Biochemist: Which surface of the target does this nanobody cover? The target is a Complex 1 LYR protein domain-containing protein from Chromadorea.

Target sequence: MASSISRATWVQLYKDLHRAAREFPQYNYREFSKRRIRDYFVENRNVTDQEELVKLYKFGKDQLAAIKRQTTISKLLPASKLVIEQ

Starting nanobody: EVQLVESGGGVVQPGGSLRLSCAASGFPLFLYNMYWYRQAAGIERELIATITWKGKINYVDSVKGRFTISRDNSENTMYLQMNSLRAEDTGLYYCARGRDDDRPPDYWGQGTLVTVSS

In silico complex, binder last:
Amino acid sequence: MASSISRATWVQLYKDLHRAAREFPQYNYREFSKRRIRDYFVENRNVTDQEELVKLYKFGKDQLAAIKRQTTISKLLPASKLVIEQ
Amino acid sequence: EVQLVESGGGVVQPGGSLRLSCAASGFPLFLYNMYWYRQAAGIERELIATITWKGKINYVDSVKGRFTISRDNSENTMYLQMNSLRAEDTGLYYCARGRDDDRPPDYWGQGTLVTVSS
């Protein structure tokens, strides 16, 4: 806990989040998640408290995992919903 | 396509506990603000708990300390743990989704009934 999370680590998290968000097959979810990621980093860009920064990093990692899970689920659903035979 | 399905309601004695679930489908829950509302007979629907997409939590005073909102992004599900239930907590409980903090919810569940009676 004594060392801060590096700028490079934050940049990598930002890149990972956007990379994961691009995998949503739905255009509106790709765009909405990109907006959320940007807003998150912009809103917290001036935070200097180390305890808060650790919480923010943990939150970002949890969101990355959530995006990856939801993009996987979204890719699995379309095959059964594309064609309905009468 | 978008669905919110509440479950966990039932009949319970005063002082008892219930855990409500709100299973979300058709959208990624973690991107949205999520809400619990309740409605007793003859009363307007009341917001009782909020969890924002950033994880900030707020409660109305009447439930603070007794109710706990949470979410599990891996299950795409939100929860409401209700402890120390009182007769005035009786009502239909709804989960709702919101895009922005200053706008009303855009999707609602059907509700789950909670009855607190001796």

Structural biologist: A mostly helical face with aromatic, aliphatic and charged side chains. All structures and binding effects here are computed, not measured. Numbering runs sequentially along each chain, without an antibody scheme.

In the binder's CDR1 loop, Pro28 rests against target Phe24, Tyr29 and Gln70, while Leu31 meets target Phe32, Ser33 and Arg36. In CDR2, Trp53 lies against target Arg36 and Tyr40, and Lys54 forms a salt bridge with target Glu43. CDR3 adds another, from Asp100 to target Arg35.

Biochemist: Each step modifies the best design so far. Could Trp53Phe, in CDR2, weaken the interaction?

Structural biologist: Yes, it likely weakens it. Tryptophan covers target Arg36 and Tyr40, whereas the variant cannot be placed reliably. Phenylalanine is still aromatic, but its smaller ring presumably offers those side chains too little surface.

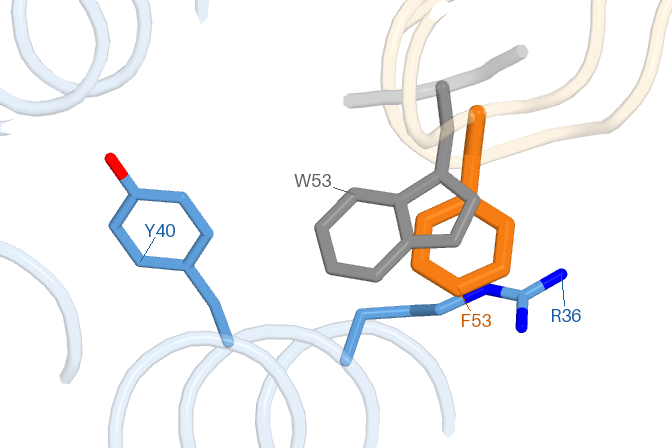
Trp53Phe beside target Arg36 and Tyr40, with the old side chain gray, the new one orange and target residues blue. Each close-up shows one of several predicted models, with close polar atoms joined by dashes; a bond that most other predictions lack is treated as absent in the text.

Biochemist: Are Phe30Val and Tyr32Glu in CDR1, with Arg99Leu in CDR3, expected to increase affinity?

Structural biologist: No, little change is expected, so they are not kept. Phe30 touches target Gln63, Ala66 and Ile67, while valine touches Phe59 and Gln63. Glu32 and Leu99 both preserve contact with target Phe32, and the glutamate adds a hydrogen bond to target Tyr29. Leu99 also removes a positive charge near target Arg35, but binder Leu31 loses some packing. Gains and losses may cancel.

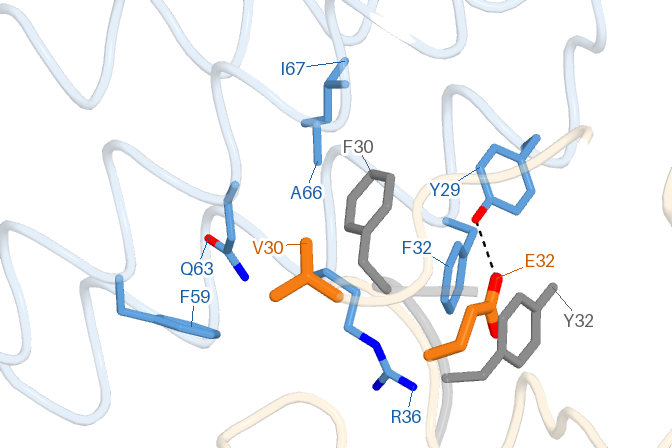
Phe30Val and Tyr32Glu with target Tyr29, Phe32, Phe59, Gln63 and Ile67.

Biochemist: Will the target be bound less tightly after Leu31Phe in CDR1?

Structural biologist: No, more tightly by prediction, and this becomes the best design so far. Like leucine, phenylalanine contacts target Ser33 and Arg36, with a backbone hydrogen bond to the latter. It gives up target Phe32 but reaches Ile37 and Ile67, suggesting that the larger ring fills a hydrophobic recess better. The backbones of binder Gly26 and Phe27 also gain hydrogen bonds to target Gln70.

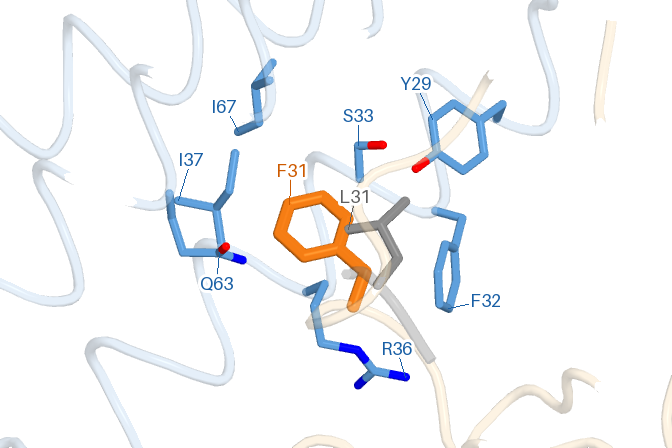
Leu31Phe among target Phe32, Ser33, Arg36, Ile37 and Ile67.

Biochemist: Does the Trp53Leu variant bind more tightly than that design?

Structural biologist: No, it is predicted to bind far less tightly. Trp53 now spans target Arg36, Asp39 and Tyr40, and no dependable arrangement emerges with leucine. Since phenylalanine also falls short, I infer that this site favors a broad, flat ring over hydrophobicity alone.

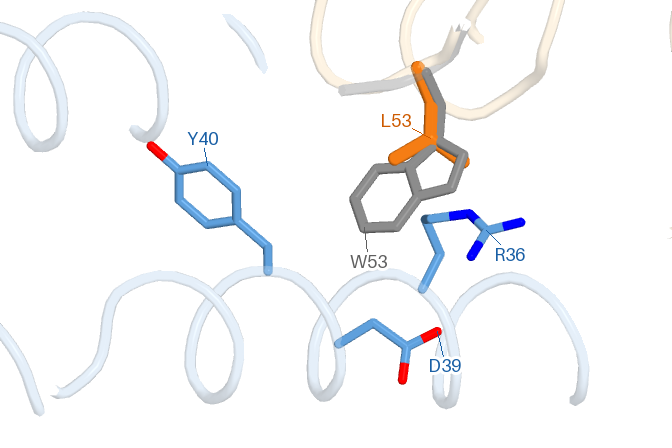
Trp53Leu laid onto the earlier design's pose, beside target Arg36, Asp39 and Tyr40.

Biochemist: Could Pro28Trp, in CDR1, weaken the interaction?

Structural biologist: Yes, weaker binding is predicted, and the step is discarded. Proline sits against target Phe24 and Ile67, but the variant's contacts are uncertain. With its present neighbors in the loop, a much bulkier residue may be hard to accommodate.

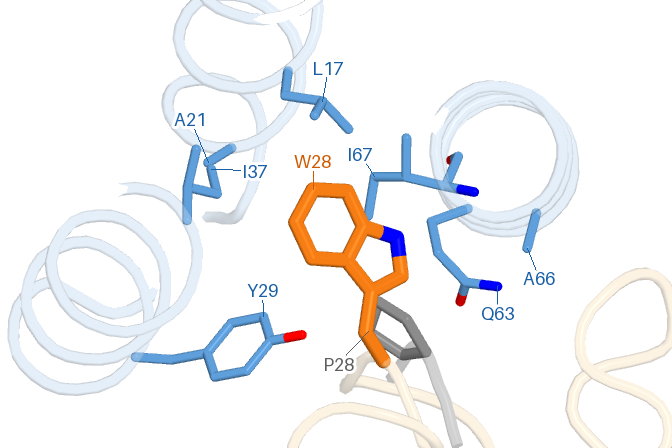
Pro28Trp with target Leu17, Ala21, Tyr29, Ile37 and Ile67.

Biochemist: Is Tyr32Val expected to increase affinity?

Structural biologist: No, a decrease is expected. The binder's tyrosine leans on target Phe32, and a short, branched valine may not reach that ring. That remains an inference, because the variant has no trustworthy pose.

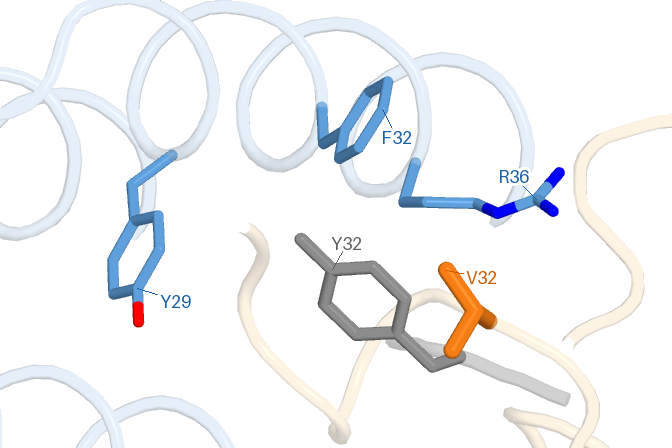
Tyr32Val near target Tyr29, Phe32 and Arg36.

Biochemist: Will the target be held less tightly after Phe27Asn and Phe30His in CDR1, together with Trp53Gly?

Structural biologist: Yes, far less tightly, according to the prediction. Beforehand, the Phe27 backbone bonds to target Gln70, Phe30 contacts target Phe59 and Gln63, and Trp53 covers the patch around target Tyr40. The new contacts are unresolved. Losing the tryptophan side chain could well contribute, but this step cannot separate the substitutions.

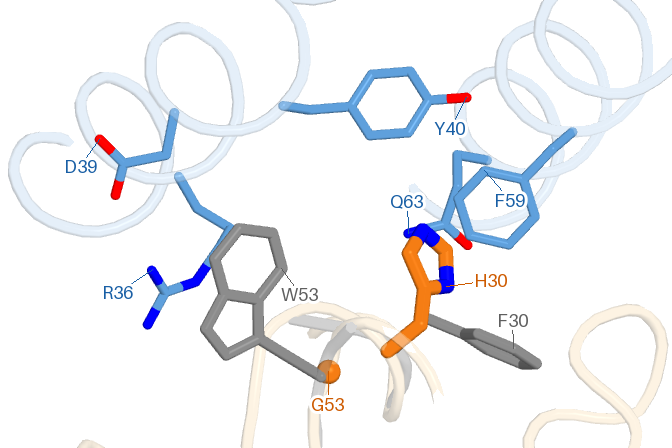
Phe30His and Trp53Gly laid onto the earlier design's pose, with target Arg36, Tyr40, Phe59 and Gln63.

Biochemist: Does a variant with Phe30Tyr, Tyr32Glu and Arg99Asp bind more tightly than the best design so far?

Structural biologist: No, its computed binding is much weaker. Phe30 starts against target Phe59 and Gln63, while Tyr32 and Arg99 share target Phe32. The variant finds no convincing placement. Aspartate might seem a good partner for nearby target Arg35, but two carboxylates around an aromatic ring could be costly to bury. No single substitution can be blamed.

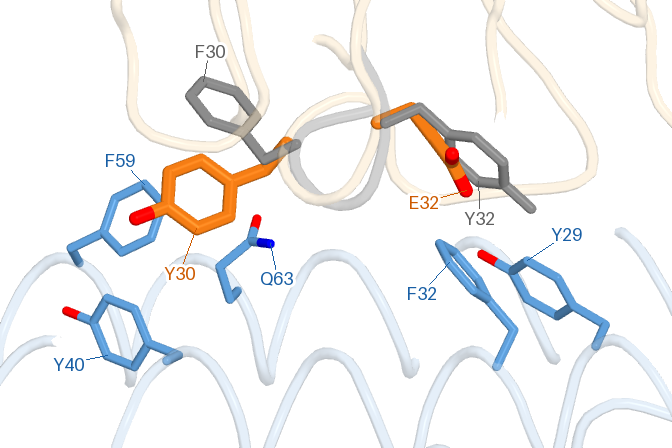
Phe30Tyr and Tyr32Glu laid onto the earlier design's pose, with target Tyr29, Phe32, Phe59 and Gln63.

Biochemist: Could Arg99Phe alone weaken the interaction?

Structural biologist: Yes, it is expected to. Arginine lies against target Phe32, close to the like charge of target Arg35. Phenylalanine removes that charge, but its contacts cannot be assigned. Perhaps a rigid ring fits here less readily than a flexible chain.

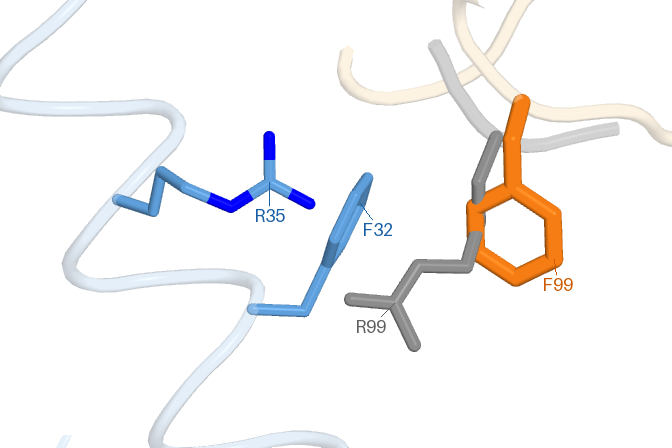
Arg99Phe beside target Phe32 and Arg35.

Biochemist: Is Phe31Asp expected to raise affinity?

Structural biologist: No, a large decrease is expected. The phenylalanine nestles among target Ser33, Arg36, Ile37 and Ile67, and with aspartate the binder's position becomes uncertain. Any attraction to target Arg36 is probably outweighed by lost packing and the cost of putting a charge beside the isoleucines.

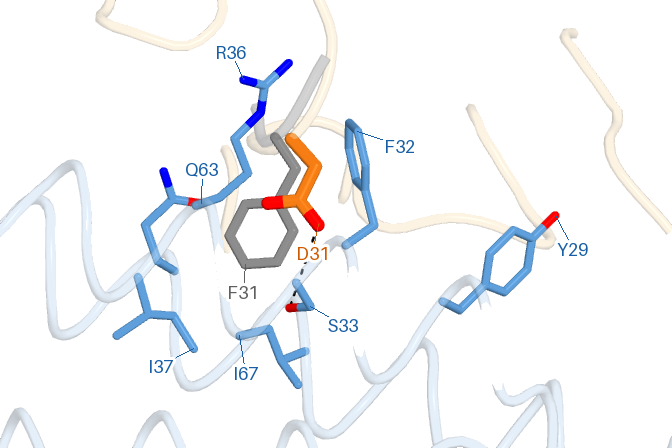
Phe31Asp among target Ser33, Arg36, Ile37 and Ile67.

Biochemist: Will binding be looser with the opposite charge, Phe31Lys?

Structural biologist: Yes, the modelled binding is far looser. There is no reliable pose to show lysine replacing the ring's contacts with target Ile37 and Ile67. Both charges fare poorly, which supports a preference for a nonpolar occupant, so Phe31 stays.

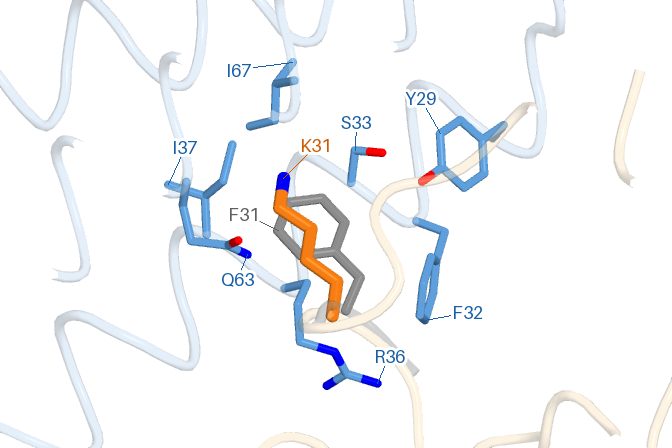
Phe31Lys laid onto the earlier design's pose, among target Ser33, Arg36, Ile37 and Ile67.

Biochemist: Does the Arg99Lys variant bind more tightly than the best design so far?

Structural biologist: Yes, tighter binding is predicted, and Lys99 is carried forward with Phe31. Lysine retains arginine's contact with target Phe32, and its backbone restores a hydrogen bond to target Arg36 seen in the starting design. The close approach to target Arg35 also disappears in this model, though lysine is still positive, so reduced repulsion is only a tentative explanation.

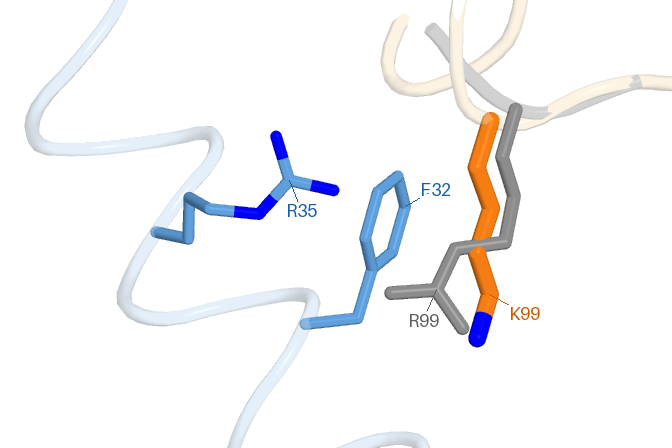
Arg99Lys beside target Phe32 and Arg35.

Biochemist: Could Gly26Val, Phe30Arg and Tyr32Arg, all in CDR1, weaken the interaction?

Structural biologist: Yes, they are predicted to weaken it greatly. Before this step, the Gly26 and Phe30 backbones bond to target Gln70 and Tyr40, respectively. Phe30 also touches target Phe59 and Gln63, and Tyr32 touches target Phe32. Where the variant sits is unclear. Replacing rings with positive charges facing an arginine-bearing helix may be unfavorable, and valine may restrict the loop, but these effects are entangled.

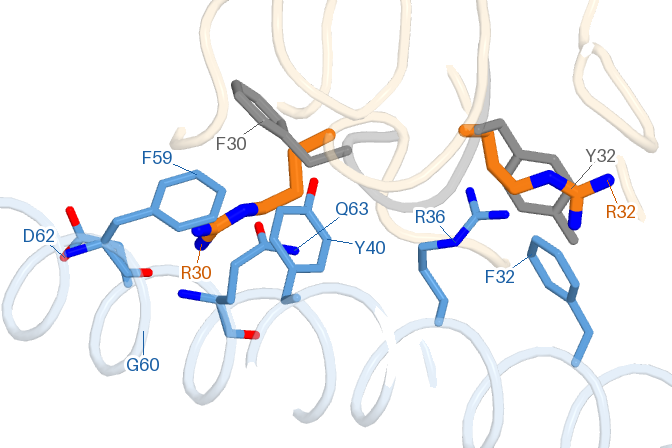
Phe30Arg and Tyr32Arg laid onto the earlier design's pose, with target Phe32, Arg36, Tyr40, Phe59 and Gln63.

Biochemist: Are Phe27Gly, Pro28Trp and Phe30Val together expected to increase affinity?

Structural biologist: Yes, an increase is expected, and all three are kept. The binder shifts on the target. Where proline meets target Phe24 and Ile67, Trp28 spreads across Phe24, Pro25, Gln26, Tyr29 and Gln70. Val30 touches target Ile67, giving up phenylalanine's contacts with Tyr40, Phe59 and Gln63. Gly27 makes no lasting contact, and the backbone bonds from binder positions 26 and 27 to target Gln70 vanish. Meanwhile, Phe31 gains target Phe32, and the binder's framework Ser74 reaches target Ala66.

Pro28Trp alone lowers predicted affinity in the earlier design, so context appears to matter. A flexible glycine and a smaller valine may let the tryptophan settle, although neither contribution is isolated.

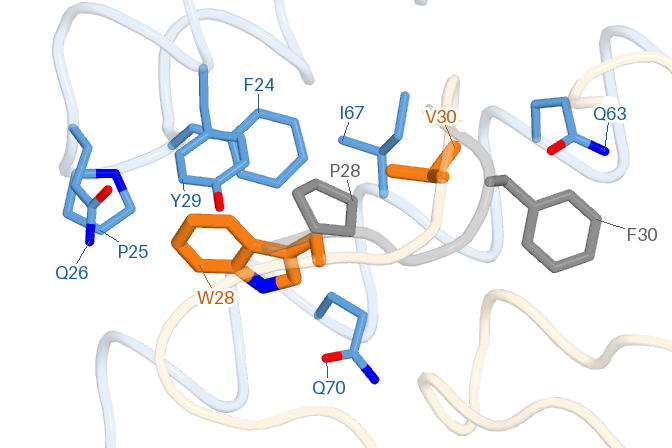
Pro28Trp and Phe30Val, with the old binder laid onto the new pose, near target Phe24, Pro25, Gln26, Tyr29, Ile67 and Gln70.

Biochemist: Will the target be bound less tightly after Gly26Ser, Phe31Leu and Trp53Ser?

Structural biologist: Yes, far less tightly in the prediction. Gly26 only grazes target Gln26, but Phe31 reaches target Ile37 and Ile67, and Trp53 covers target Arg36 and Tyr40. The variant's interface cannot be defined. Shrinking both aromatics is a plausible cause, consistent with the single substitutions at those positions.

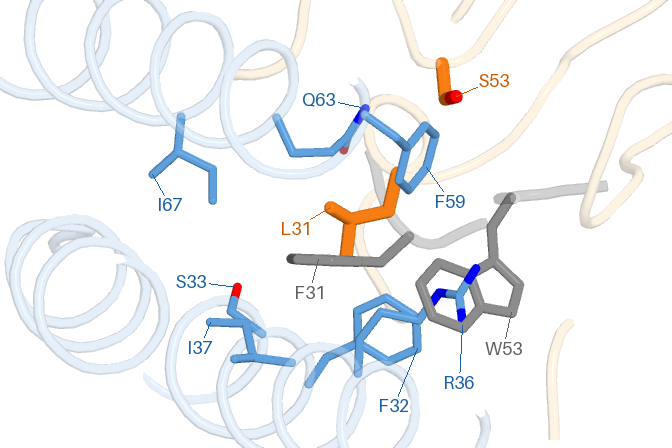
Phe31Leu and Trp53Ser with target Phe32, Ser33, Arg36, Ile37 and Ile67.

Biochemist: Does combining Trp53Phe with Lys99Ile and Asp100Arg in CDR3 give tighter binding than the best design so far?

Structural biologist: No, much weaker binding is predicted. Phe53 keeps tryptophan's contact with target Arg36 but loses Tyr40, and binder Val30 parts from target Ile67. Like lysine, Ile99 touches target Phe32 and bonds through its backbone to target Arg36. Residue 100 merely brushes that arginine before and after, although reversing its charge could add repulsion. The lost packing fits the earlier Trp53Phe result, but may not explain the whole drop.

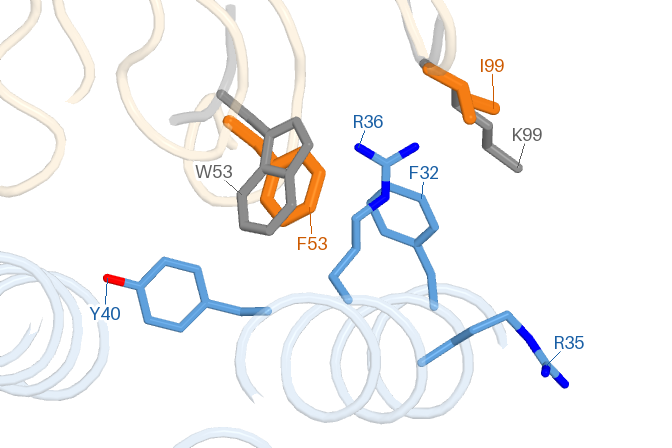
Lys99Ile and Trp53Phe with target Phe32, Arg35, Arg36 and Tyr40.

Biochemist: Which design is best overall?

Structural biologist: The one carrying Phe27Gly, Pro28Trp, Phe30Val, Leu31Phe and Arg99Lys. Its interface is modelled with confidence, and its predicted binding is far better than the starting nanobody's.

Final sequence: EVQLVESGGGVVQPGGSLRLSCAASGGWLVFYNMYWYRQAAGIERELIATITWKGKINYVDSVKGRFTISRDNSENTMYLQMNSLRAEDTGLYYCARGKDDDRPPDYWGQGTLVTVSS

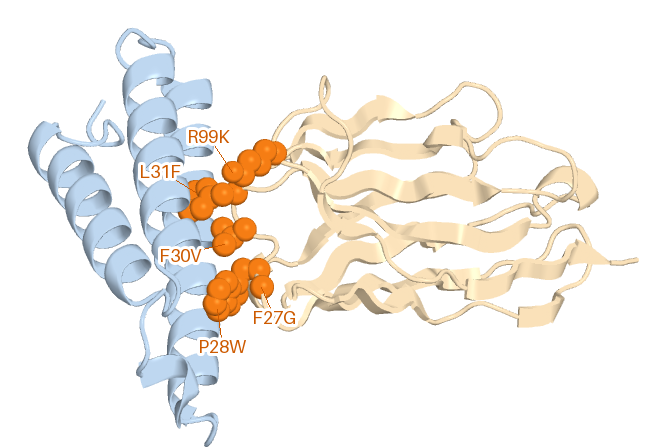
The whole final complex, with the target pale blue, the binder pale orange and side chains that differ from the start as orange spheres.

Biochemist: What does this target want from a binder?

Structural biologist: The predictions favor large aromatic side chains at distinct sites: Phe31 against target Ile37 and Ile67, and Trp53 across target Arg36 and Tyr40. They also favor Trp28 over the target loop from Phe24 to Gln26, though that benefit appears only in the design that also has Gly27, Val30 and Lys99.

Around target Phe32, they favor tyrosine at binder position 32 and a flexible lysine at 99, even though that lysine lies near target Arg35 in the final model. Polar contacts complete the interface: Lys54 pairs with target Glu43, framework Glu75 with target Arg69, and framework Asn73 with target Gln63, although no substitution tests these.

The predictions argue against a charge at binder position 31, a smaller side chain at 53, valine at 32 and phenylalanine at 99, and against giving up several aromatic contacts at once.